The target is a bacterial phycobilisome protein, possibly a single domain of it. The site is a broad, mostly helical surface on which hydrophobic side chains lie among polar and charged ones.

Target sequence: MHSDLQAFWYQAEDHYLQSEEIKAFKHHTDSLAQRLKTYKSIRDREIDIFQTVANQLLDVFPDQQEQLIEKALKHWLLVMRNCSMAMLLNNPEFLQRRLLEWLAPQIKAHQLQEIETKLYEFLQTSLQQFLSQEQFDLIEPFLLMAQTKLLGERTPIEIGG

The starting design is a 63-residue minibinder with an N-terminal loop and two helices: RRNFFSSDSSDDSFDFFFDFDMKSKDDKLEKLLILIYKVLNSDDDSNNEAFQRLIKELVFLQQ

Modelled complex:
């Protein structure tokens, strides 16, 4: 999935598209419809998706950490929105730029890694409850990119629940 | 259970400002993709110029 539309975006940046290139892009129109539907579903349901995650986090972490949980949820709501747009565009480089330039510095500065690790686990489960398997398959690779960049590159890595 | 997502002002305005700016750009990207989808589903191949303009704008906004 990564290379097909990525190559098209590079071609469109480079030159005025020829009829054959437009025909090749029309081959992807069914995929675009599915991504538009998935994007809308995620955006329409994002609060319910994240409230489910919040309830699970409140069951796992002490009440004294409620403000940290709120901060982590707001961070990952922004992450989810960026993953959703990158999925819609089918453009992993778009997400990489958003993570490096905007999201990673903000999120890593707050050092909420234990909560965010559990948050990611619960988010995967919540998404599977609200989305069809086909819709989840579209967004999952982009969420994995974000998890790897935001949680997997922090050292030292702790095994926390 | 606590509702963390009520519309409210308890948050860091810096985080809220970033969300607003990205949302505006993302809304434009979504609208462009909807228009591109409609052009591609048109039986009118003479829309090539419209398609080219929409794609060029989409590429610009992705950067």
């Amino acid at each position: 999935m990564h290379s097909d539309l990525q190559a098209f975006w590079y071609q469109a940046e480079d030159h005025y598209l020829q009829s054959e290139e437009i025909k090749a892009f029309k081959h992807h129109t069914d995929s675009l419809a599915q991504r538009l539907k998935t994007y809308k579903s995620i955006r329409d349901r994002e609060i319910d998706i994240f409230q489910t995650v919040a309830n699970q986090l409140l069951d796992v972490f002490p009440d004294q950490q409620e403000q940290l949980i709120e901060k982590a949820l707001k961070h990952w709501l922004l992450v989810m929105r960026n993953c959703s747009m990158a999925m819609l565009l089918n453009n992993p480089e778009f997400l990489q730029r958003r993570l490096l330039e905007w999201l990673a510095p903000q999120i890593k500065a707050h050092q909420l890694q234990e909560i965010e690790t559990k948050l990611y686990e619960f988010l995967q489960t919540s998404l599977q409850q609200f989305l069809s398997q086909e819709q989840f398959d579209l967004i999952e690779p982009f969420l994995l990119m974000a998890q790897t960049k935001l949680l997997g590159e922090r050292t030292p890595i702790e095994i926390g629940g | 259970r606590r509702n963390f997502f009520s519309s409210d002002s308890s948050d860091d305005s810096f985080d809220f400002f970033f969300d607003f700016d990205m949302k505006s750009k993302d809304d434009k990207l979504e609208k462009l993709l909807i228009l591109i989808y409609k052009v591609l589903n048109s039986d009118d191949d003479s829309n090539n110029e419209a398609f080219q303009r929409l794609i060029k704008e989409l590429v610009f906004l992705q950067q």

All structures and binding outcomes here are computed, and none has been measured. Each step alters the best design so far, called the parent sequence. Substituted residues always belong to the binder, and the partners they contact to the target.

The first step is Asn3→Leu/Phe14→Ser/Leu40→Val/Leu58→Trp. Asn3 grazes Gln51, Phe14 rests on Gln106, Leu40 on Phe25 and Lys26, and Leu58 on Trp9 and Leu89. When these substitutions are introduced, the predicted complex is far weaker. Val40 and Trp58 keep the old partners, but Ser14 has none, and the binder's Leu29 and Ile34 also lose packing. Reduced hydrophobic burial may be responsible.

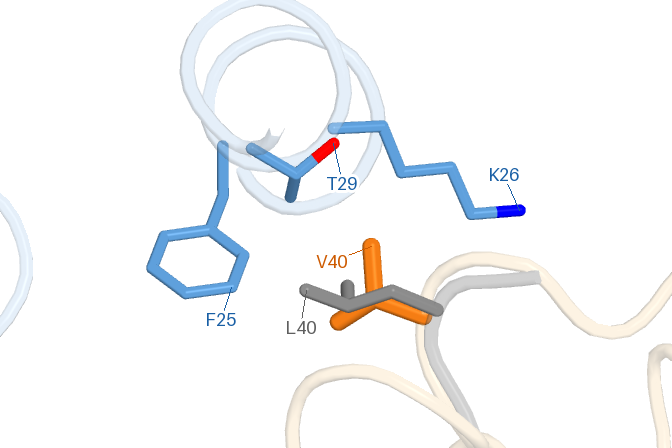
Leu40→Val beside target Phe25, Lys26 and Thr29, with the old side chain gray, the new one orange and the target's residues blue. In every panel, a dashed line is a polar contact in that particular model; the text counts only contacts that most of the models share.

Phe5→Leu/Ile55→His/Leu58→Met alters the loop and second helix. Phe5 lies among Ile47, Phe50, Leu73 and Leu77, Ile55 meets Phe8, and Leu58 meets Trp9 and Leu89. The effect on predicted binding is a large reduction. No reliable pose emerges, though a smaller residue at 5 and a polar one at 55 could both suit their nonpolar surroundings poorly.

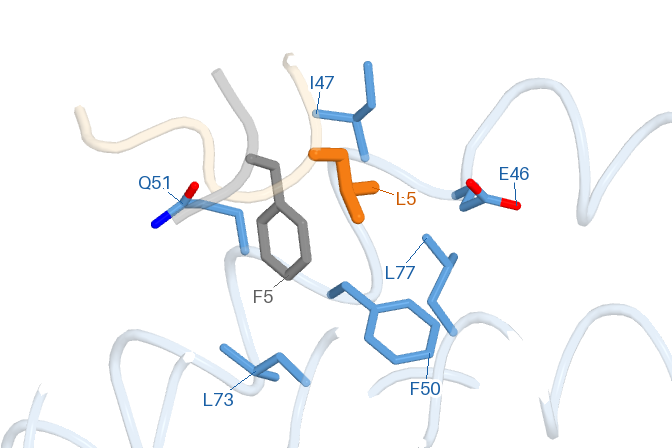
Phe5→Leu with target Ile47, Phe50, Leu73 and Leu77.

In Gln52→Tyr/Val59→Gln/Gln62→Val, the original Gln52 hydrogen-bonds to the Leu17 backbone, Val59 covers Ala12 and Glu13, and Gln62 bonds to Asn91 and Arg97. All told, the variant is predicted to bind much more weakly. Its placement is uncertain, and losing the glutamines' side-chain bonds is one possible cause.

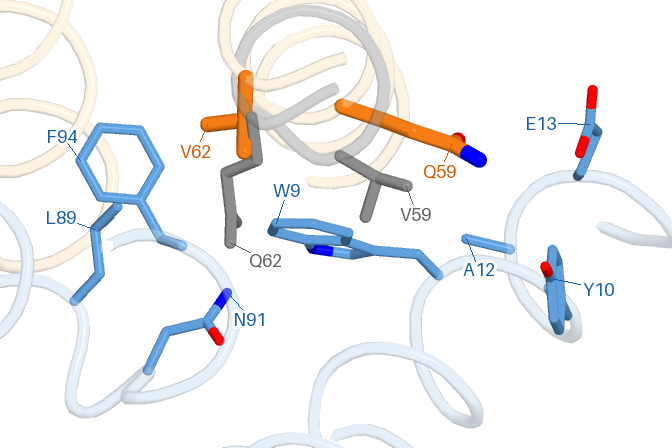
Gln62→Val and Val59→Gln near target Ala12, Glu13, Leu89 and Asn91.

Next comes Phe5→Tyr/Met22→Ile/Ile36→Phe/Gln63→Asn. Phe5 occupies its hydrophobic patch, Met22 touches Arg98 and Trp102, Ile36 touches Phe25, and Gln63 bonds to Glu13 and Arg97. The combination greatly weakens modelled binding. Without a dependable structure, burial of the tyrosine hydroxyl and crowding at 36 remain conjectures.

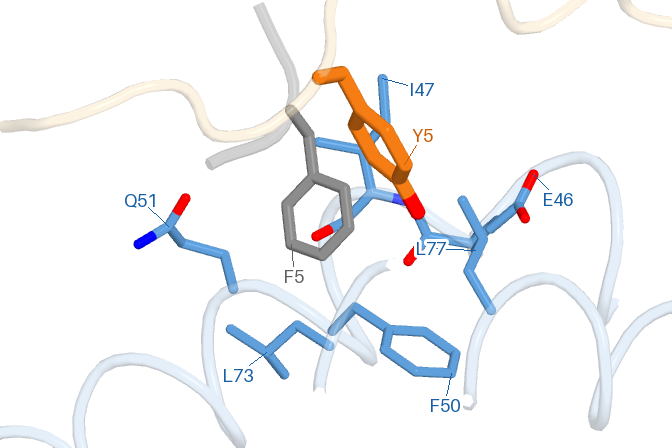
Phe5→Tyr with target Ile47, Phe50, Leu73 and Leu77.

Asp19→Glu/Glu30→Ser/Glu49→Met replaces acidic residues of both helices. Asp19 forms a salt bridge with Arg81, Glu30 lies against Tyr39 and Leu88, and Glu49 bonds to Tyr16. With these changes the computed complex is far weaker and cannot be confidently positioned. Serine probably lacks the reach of Glu30, and methionine cannot replace a carboxylate's hydrogen bonding.

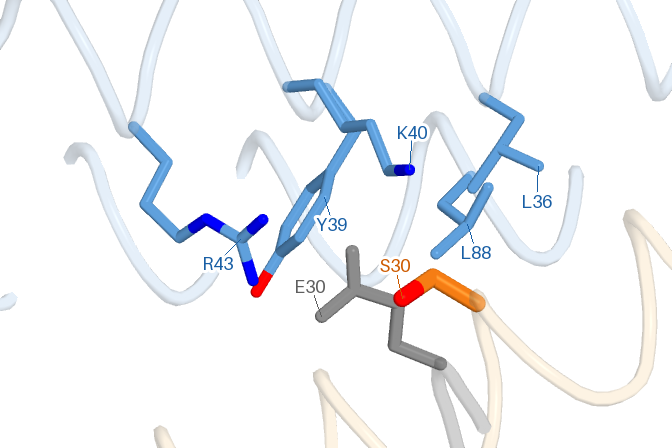
Glu30→Ser near target Tyr39, Lys40, Arg43 and Leu88.

The following step is Phe4→Leu/Asp19→Glu/Tyr37→Arg/Val59→Ile. Phe4 contacts Ala54, Leu58, Glu66, Glu70 and Leu73, while Tyr37 covers Thr29, Leu32, Ala33 and Leu36. Asp19 pairs with Arg81, and Val59 with Ala12 and Glu13. Judged against the parent sequence, predicted binding falls sharply. No trustworthy pose results; placing arginine on a largely nonpolar helix face is a plausible cost.

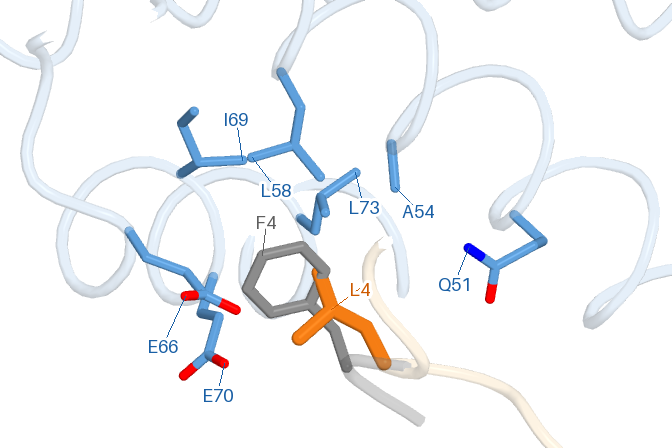
Phe4→Leu among target Ala54, Leu58, Glu66, Glu70 and Leu73.

Leu33→Ile/Phe51→Val/Leu58→Val introduces β-branched residues. Leu33 touches Leu32, Leu88 and Leu89, Phe51 touches Phe8, Ile22 and Phe25, and Leu58 touches Trp9 and Leu89. Overall, the variant is expected to bind about as well as the parent sequence, which is retained. Val51 loses steady contact and Val58 keeps only Trp9, but Ile33 adds Trp9 and Leu36, and the binder's Glu30 gains a salt bridge to Arg43. Gains and losses may cancel.

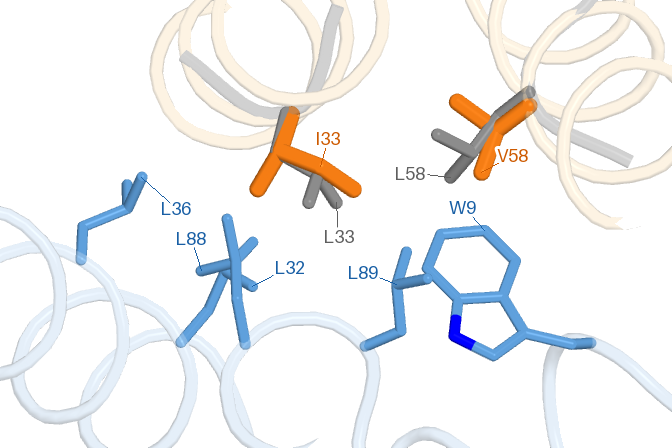
Leu33→Ile and Leu58→Val with target Trp9, Leu32, Leu36, Leu88 and Leu89.

In Arg1→Ala/Leu29→His/Ile34→Thr, Arg1 starts out paired with Asp59, Leu29 against Met85 and Phe94, and Ile34 against Leu36. These substitutions severely weaken predicted binding. The model settles on no convincing arrangement, perhaps because the first helix becomes more polar where it meets hydrophobic partners.

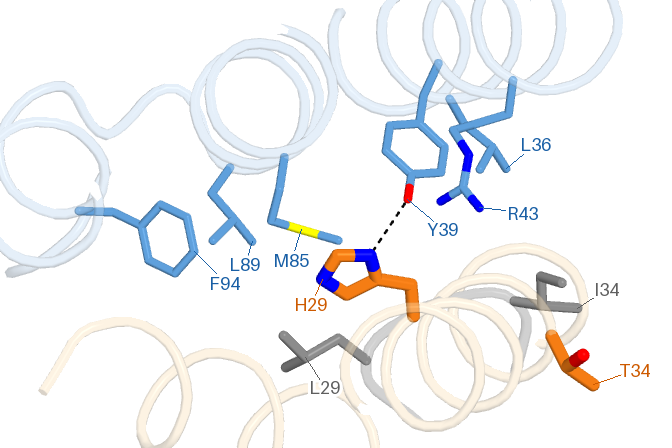
Leu29→His and Ile34→Thr near target Leu36, Met85 and Phe94.

Arg2→Pro/Met22→Phe/Ile34→Lys/Gln52→Ala follows. Arg2 forms a salt bridge with Glu66, Met22 contacts Arg98 and Trp102, Ile34 contacts Leu36, and Gln52 bonds to the Leu17 backbone. Once they are replaced, the modelled complex is much weaker. The binder shifts, bringing Phe22 onto Asn82, Met85, Phe94 and Arg98. This packing apparently fails to offset a disengaged Lys34 and the lost polar interactions at 2 and 52.

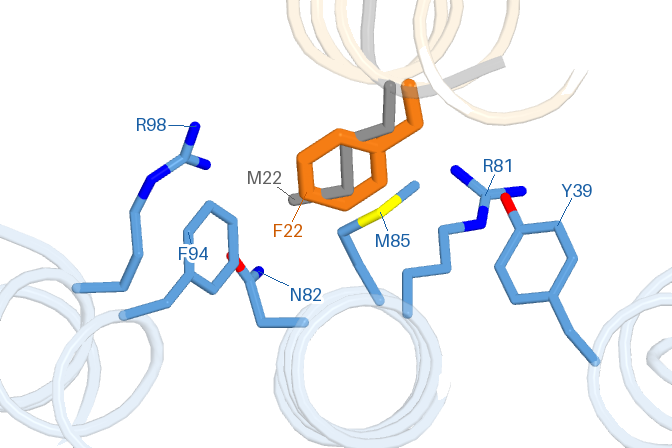
Met22→Phe near target Asn82, Met85, Phe94 and Arg98, with the old binder laid onto the new pose.

Met22→Tyr/Tyr37→Lys/Asn48→Gln/Gln62→Met changes both helices. Met22 meets Arg98 and Trp102, Tyr37 spans Thr29 to Leu36, Asn48 skims Ile22, and Gln62 contacts Leu89, Asn91, Phe94 and Arg97. The computed effect on binding is a large reduction. In a shifted pose, Tyr22 finds Tyr39 and Met85, Gln48 bonds to the Leu17 backbone, and Met62 reaches His2, Leu5 and Leu32. Lys37 holds nothing, suggesting that the lost ring matters.

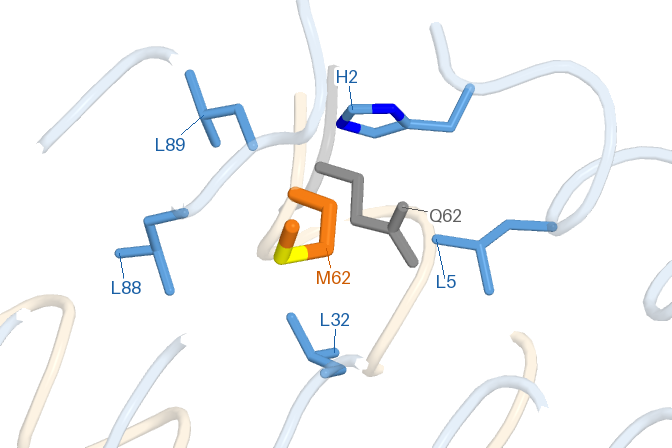
Gln62→Met near target His2, Leu5 and Leu32, with the old binder laid onto the new pose.

In Phe5→His/Asp11→Gln/Asp15→Asn/Gln52→Gly, Phe5 begins in the patch around Phe50 and Gln52 against Tyr16 and Leu17. Asp11 has no stable partner, and Asp15 only brushes His75 and Gln106. Taken together, the variant is predicted to bind far more weakly. The pose moves, His5 leaves the patch, the binder's Arg1 loses its salt bridge, and Gly52 scarcely reaches Ala12. Polar histidine may be unable to anchor the loop.

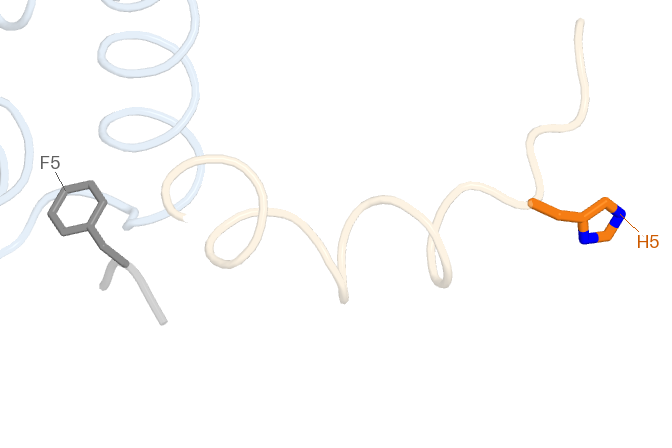
Phe5→His with the old binder laid onto the new pose, and no target residue close enough to be drawn.

The next step is Asp11→Asn/Asp26→Ala/Phe51→Leu. Asp11 is free, Asp26 touches Met85 and forms a salt bridge with Arg98, and Phe51 contacts Phe8, Ile22 and Phe25. The combination improves predicted binding and becomes the parent sequence. The binder repositions, with Ala26 against Tyr39, Leu51 against Leu17, Ile22 and Phe25, and Asn11 still free. Its Met22 now reaches Arg81 and Met85, and its Lys23 no longer sits near the like-charged Arg43. The smaller side chains may let the helices seat better, although no single substitution can be credited.

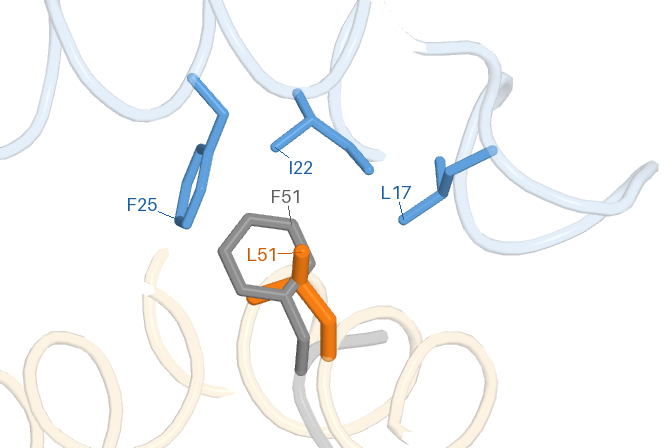
Phe51→Leu with target Leu17, Ile22 and Phe25, with the old binder laid onto the new pose.

Asp19→Lys/Asn48→Gln/Val59→Ala/Gln62→Met is made on this new background. Asp19 now only grazes Arg81, Asn48 bonds to the Leu17 backbone, Val59 touches Leu5 and Trp9, and Gln62 touches Leu5 and Leu32 while bonding to His28. With these substitutions the predicted complex is essentially no different, and they are not kept. Lys19 is unengaged, Gln48 and Ala59 preserve the old contacts, and Met62 trades the hydrogen bond for packing on Leu89, perhaps an even exchange.

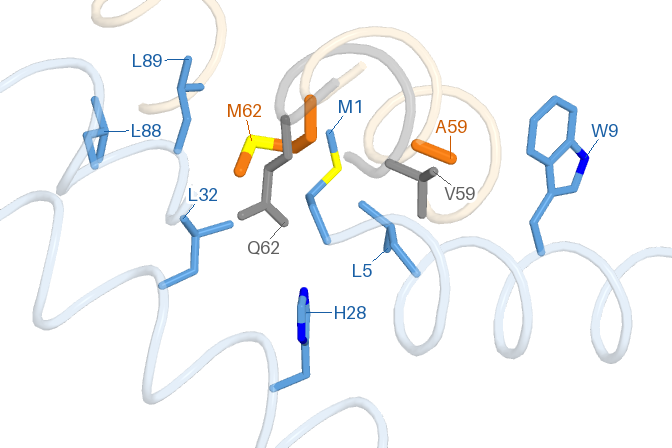
Gln62→Met and Val59→Ala near target Leu5, Trp9, His28, Leu32 and Leu89.

In Arg2→Glu/Phe14→Tyr/Leu29→Ser/Tyr37→Phe, Arg2 initially pairs with Glu66, Phe14 touches Leu78 and Trp102, and Leu29 touches Leu88. Tyr37 now hydrogen-bonds to Thr29 and Asp30. The effect on modelled binding is a steep decline. The pose shifts, Glu2 loses the salt bridge, Tyr14 keeps only Trp102, and Ser29 makes only glancing contacts. Phe37 still packs but cannot hydrogen-bond, so both polar and hydrophobic losses probably contribute.

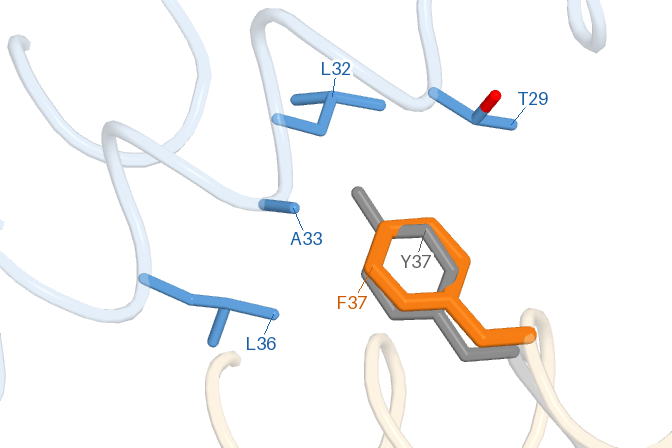
Tyr37→Phe against target Thr29, Leu32, Ala33 and Leu36.

Glu30→Arg/Leu33→Ala/Tyr37→Ala/Asn48→Arg centres on the first helix. Glu30 forms a salt bridge with Lys40, Leu33 and Tyr37 cover Thr29 and Ala33, and Asn48 meets Tyr16 and Leu17. All told, the variant is predicted to bind more weakly. Arg48 preserves the Leu17 backbone bond, but Arg30 loses the salt bridge and both alanines largely disengage, which likely loosens this helix's grip.

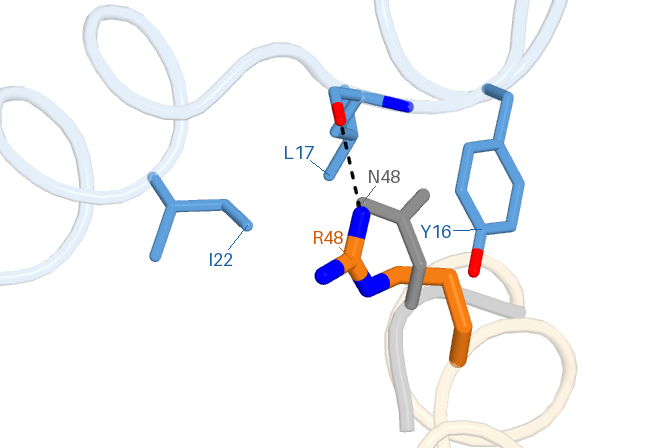
Asn48→Arg beside target Tyr16, Leu17 and Ile22.

In Asp21→Glu/Ile36→Glu/Leu51→Glu, Asp21 is only marginally in contact with Arg98, Ile36 rests on Phe25 and Thr29, and Leu51 on Leu17, Ile22 and Phe25. The substitutions drastically weaken computed binding. No credible pose is found, consistent with the cost of burying carboxylates around the target's Phe25.

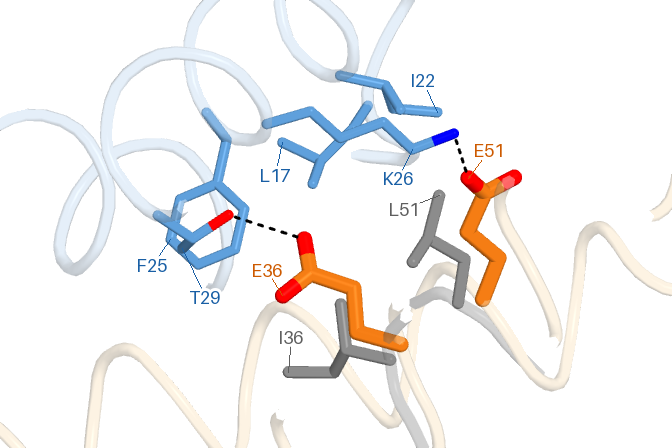
Leu51→Glu and Ile36→Glu near target Leu17, Ile22, Phe25 and Thr29.

Phe14→Tyr/Leu51→Phe/Ile55→Glu/Leu61→Tyr comes next. Phe14 meets Leu78 and Trp102, Leu61 skims Leu89, and Leu51 and Ile55 share Leu17 and Phe25, with Ile55 also reaching Phe8 and Ala12. When these are exchanged, the predicted complex is far weaker and its geometry unresolved. Since the starting design accommodates Phe51, a buried charge at 55 is the likelier cause.

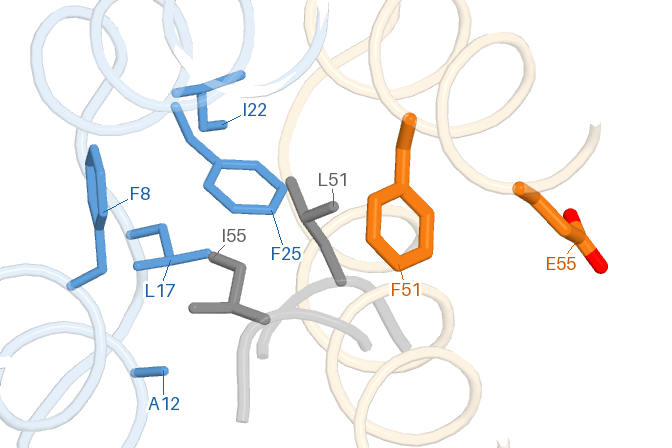
Leu51→Phe and Ile55→Glu near target Phe8, Leu17 and Phe25, with the variant laid onto the earlier design's pose.

In Arg1→Lys/Phe4→Leu/Asp19→Lys/Gln62→Met, Arg1 lies on Asn55, Phe4 in the patch around the target's Leu58, Asp19 loosely by Arg81, and Gln62 by Leu5, His28 and Leu32. The effect on predicted binding is an improvement, and all four are carried forward. Lys1 is free, Leu4 retains Leu58, Glu66 and Glu70, Met62 packs on Leu32 and Leu89, and Lys19 sits near the like-charged Arg81. The binder's Phe18 gains packing on Arg81, and its Gln52 a bond to the Ala12 backbone. These small adjustments may help, but the contacts do not clearly explain the gain.

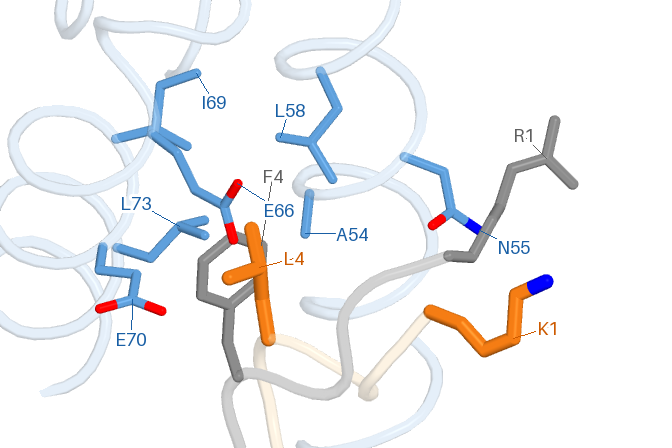
Phe4→Leu and Arg1→Lys near target Asn55, Leu58, Glu66 and Glu70.

This variant is the best overall, with a confidently modelled interface and stronger predicted binding than the start. It carries Arg1→Lys/Phe4→Leu/Asp11→Asn/Asp19→Lys/Asp26→Ala/Phe51→Leu/Gln62→Met.

Final sequence: KRNLFSSDSSNDSFDFFFKFDMKSKADKLEKLLILIYKVLNSDDDSNNEALQRLIKELVFLMQ

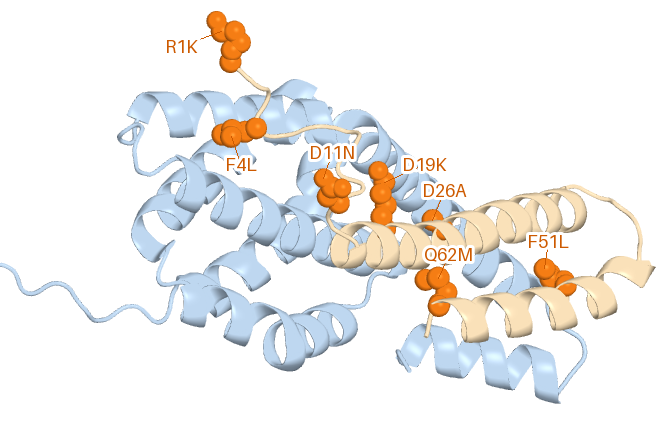
The whole final complex, with the target pale blue, the binder pale orange and side chains that differ from the start as orange spheres.

Because substitutions always come in groups, preferences at single positions are inferences. The predictions favor aliphatic side chains at binder positions 36, 51, 55 and 58 around the target's Phe25, and nonpolar ones at 22, 29, 33 and 62 against its Met85, Leu88, Leu32 and Leu89. They favor phenylalanine at 5, on the target's Ile47 and Phe50, and a small residue at 26, facing its Tyr39. On the polar side, they favor binder Tyr37 bonding to Thr29 and Asp30, Glu30 pairing with Lys40, and amides at 48 and 52 that engage the target's backbone between Ala12 and Leu17. The changes to avoid, on these predictions, are charged or polar residues at 36, 51 and 55, polar residues at 29, and replacement of Phe5 or Tyr37.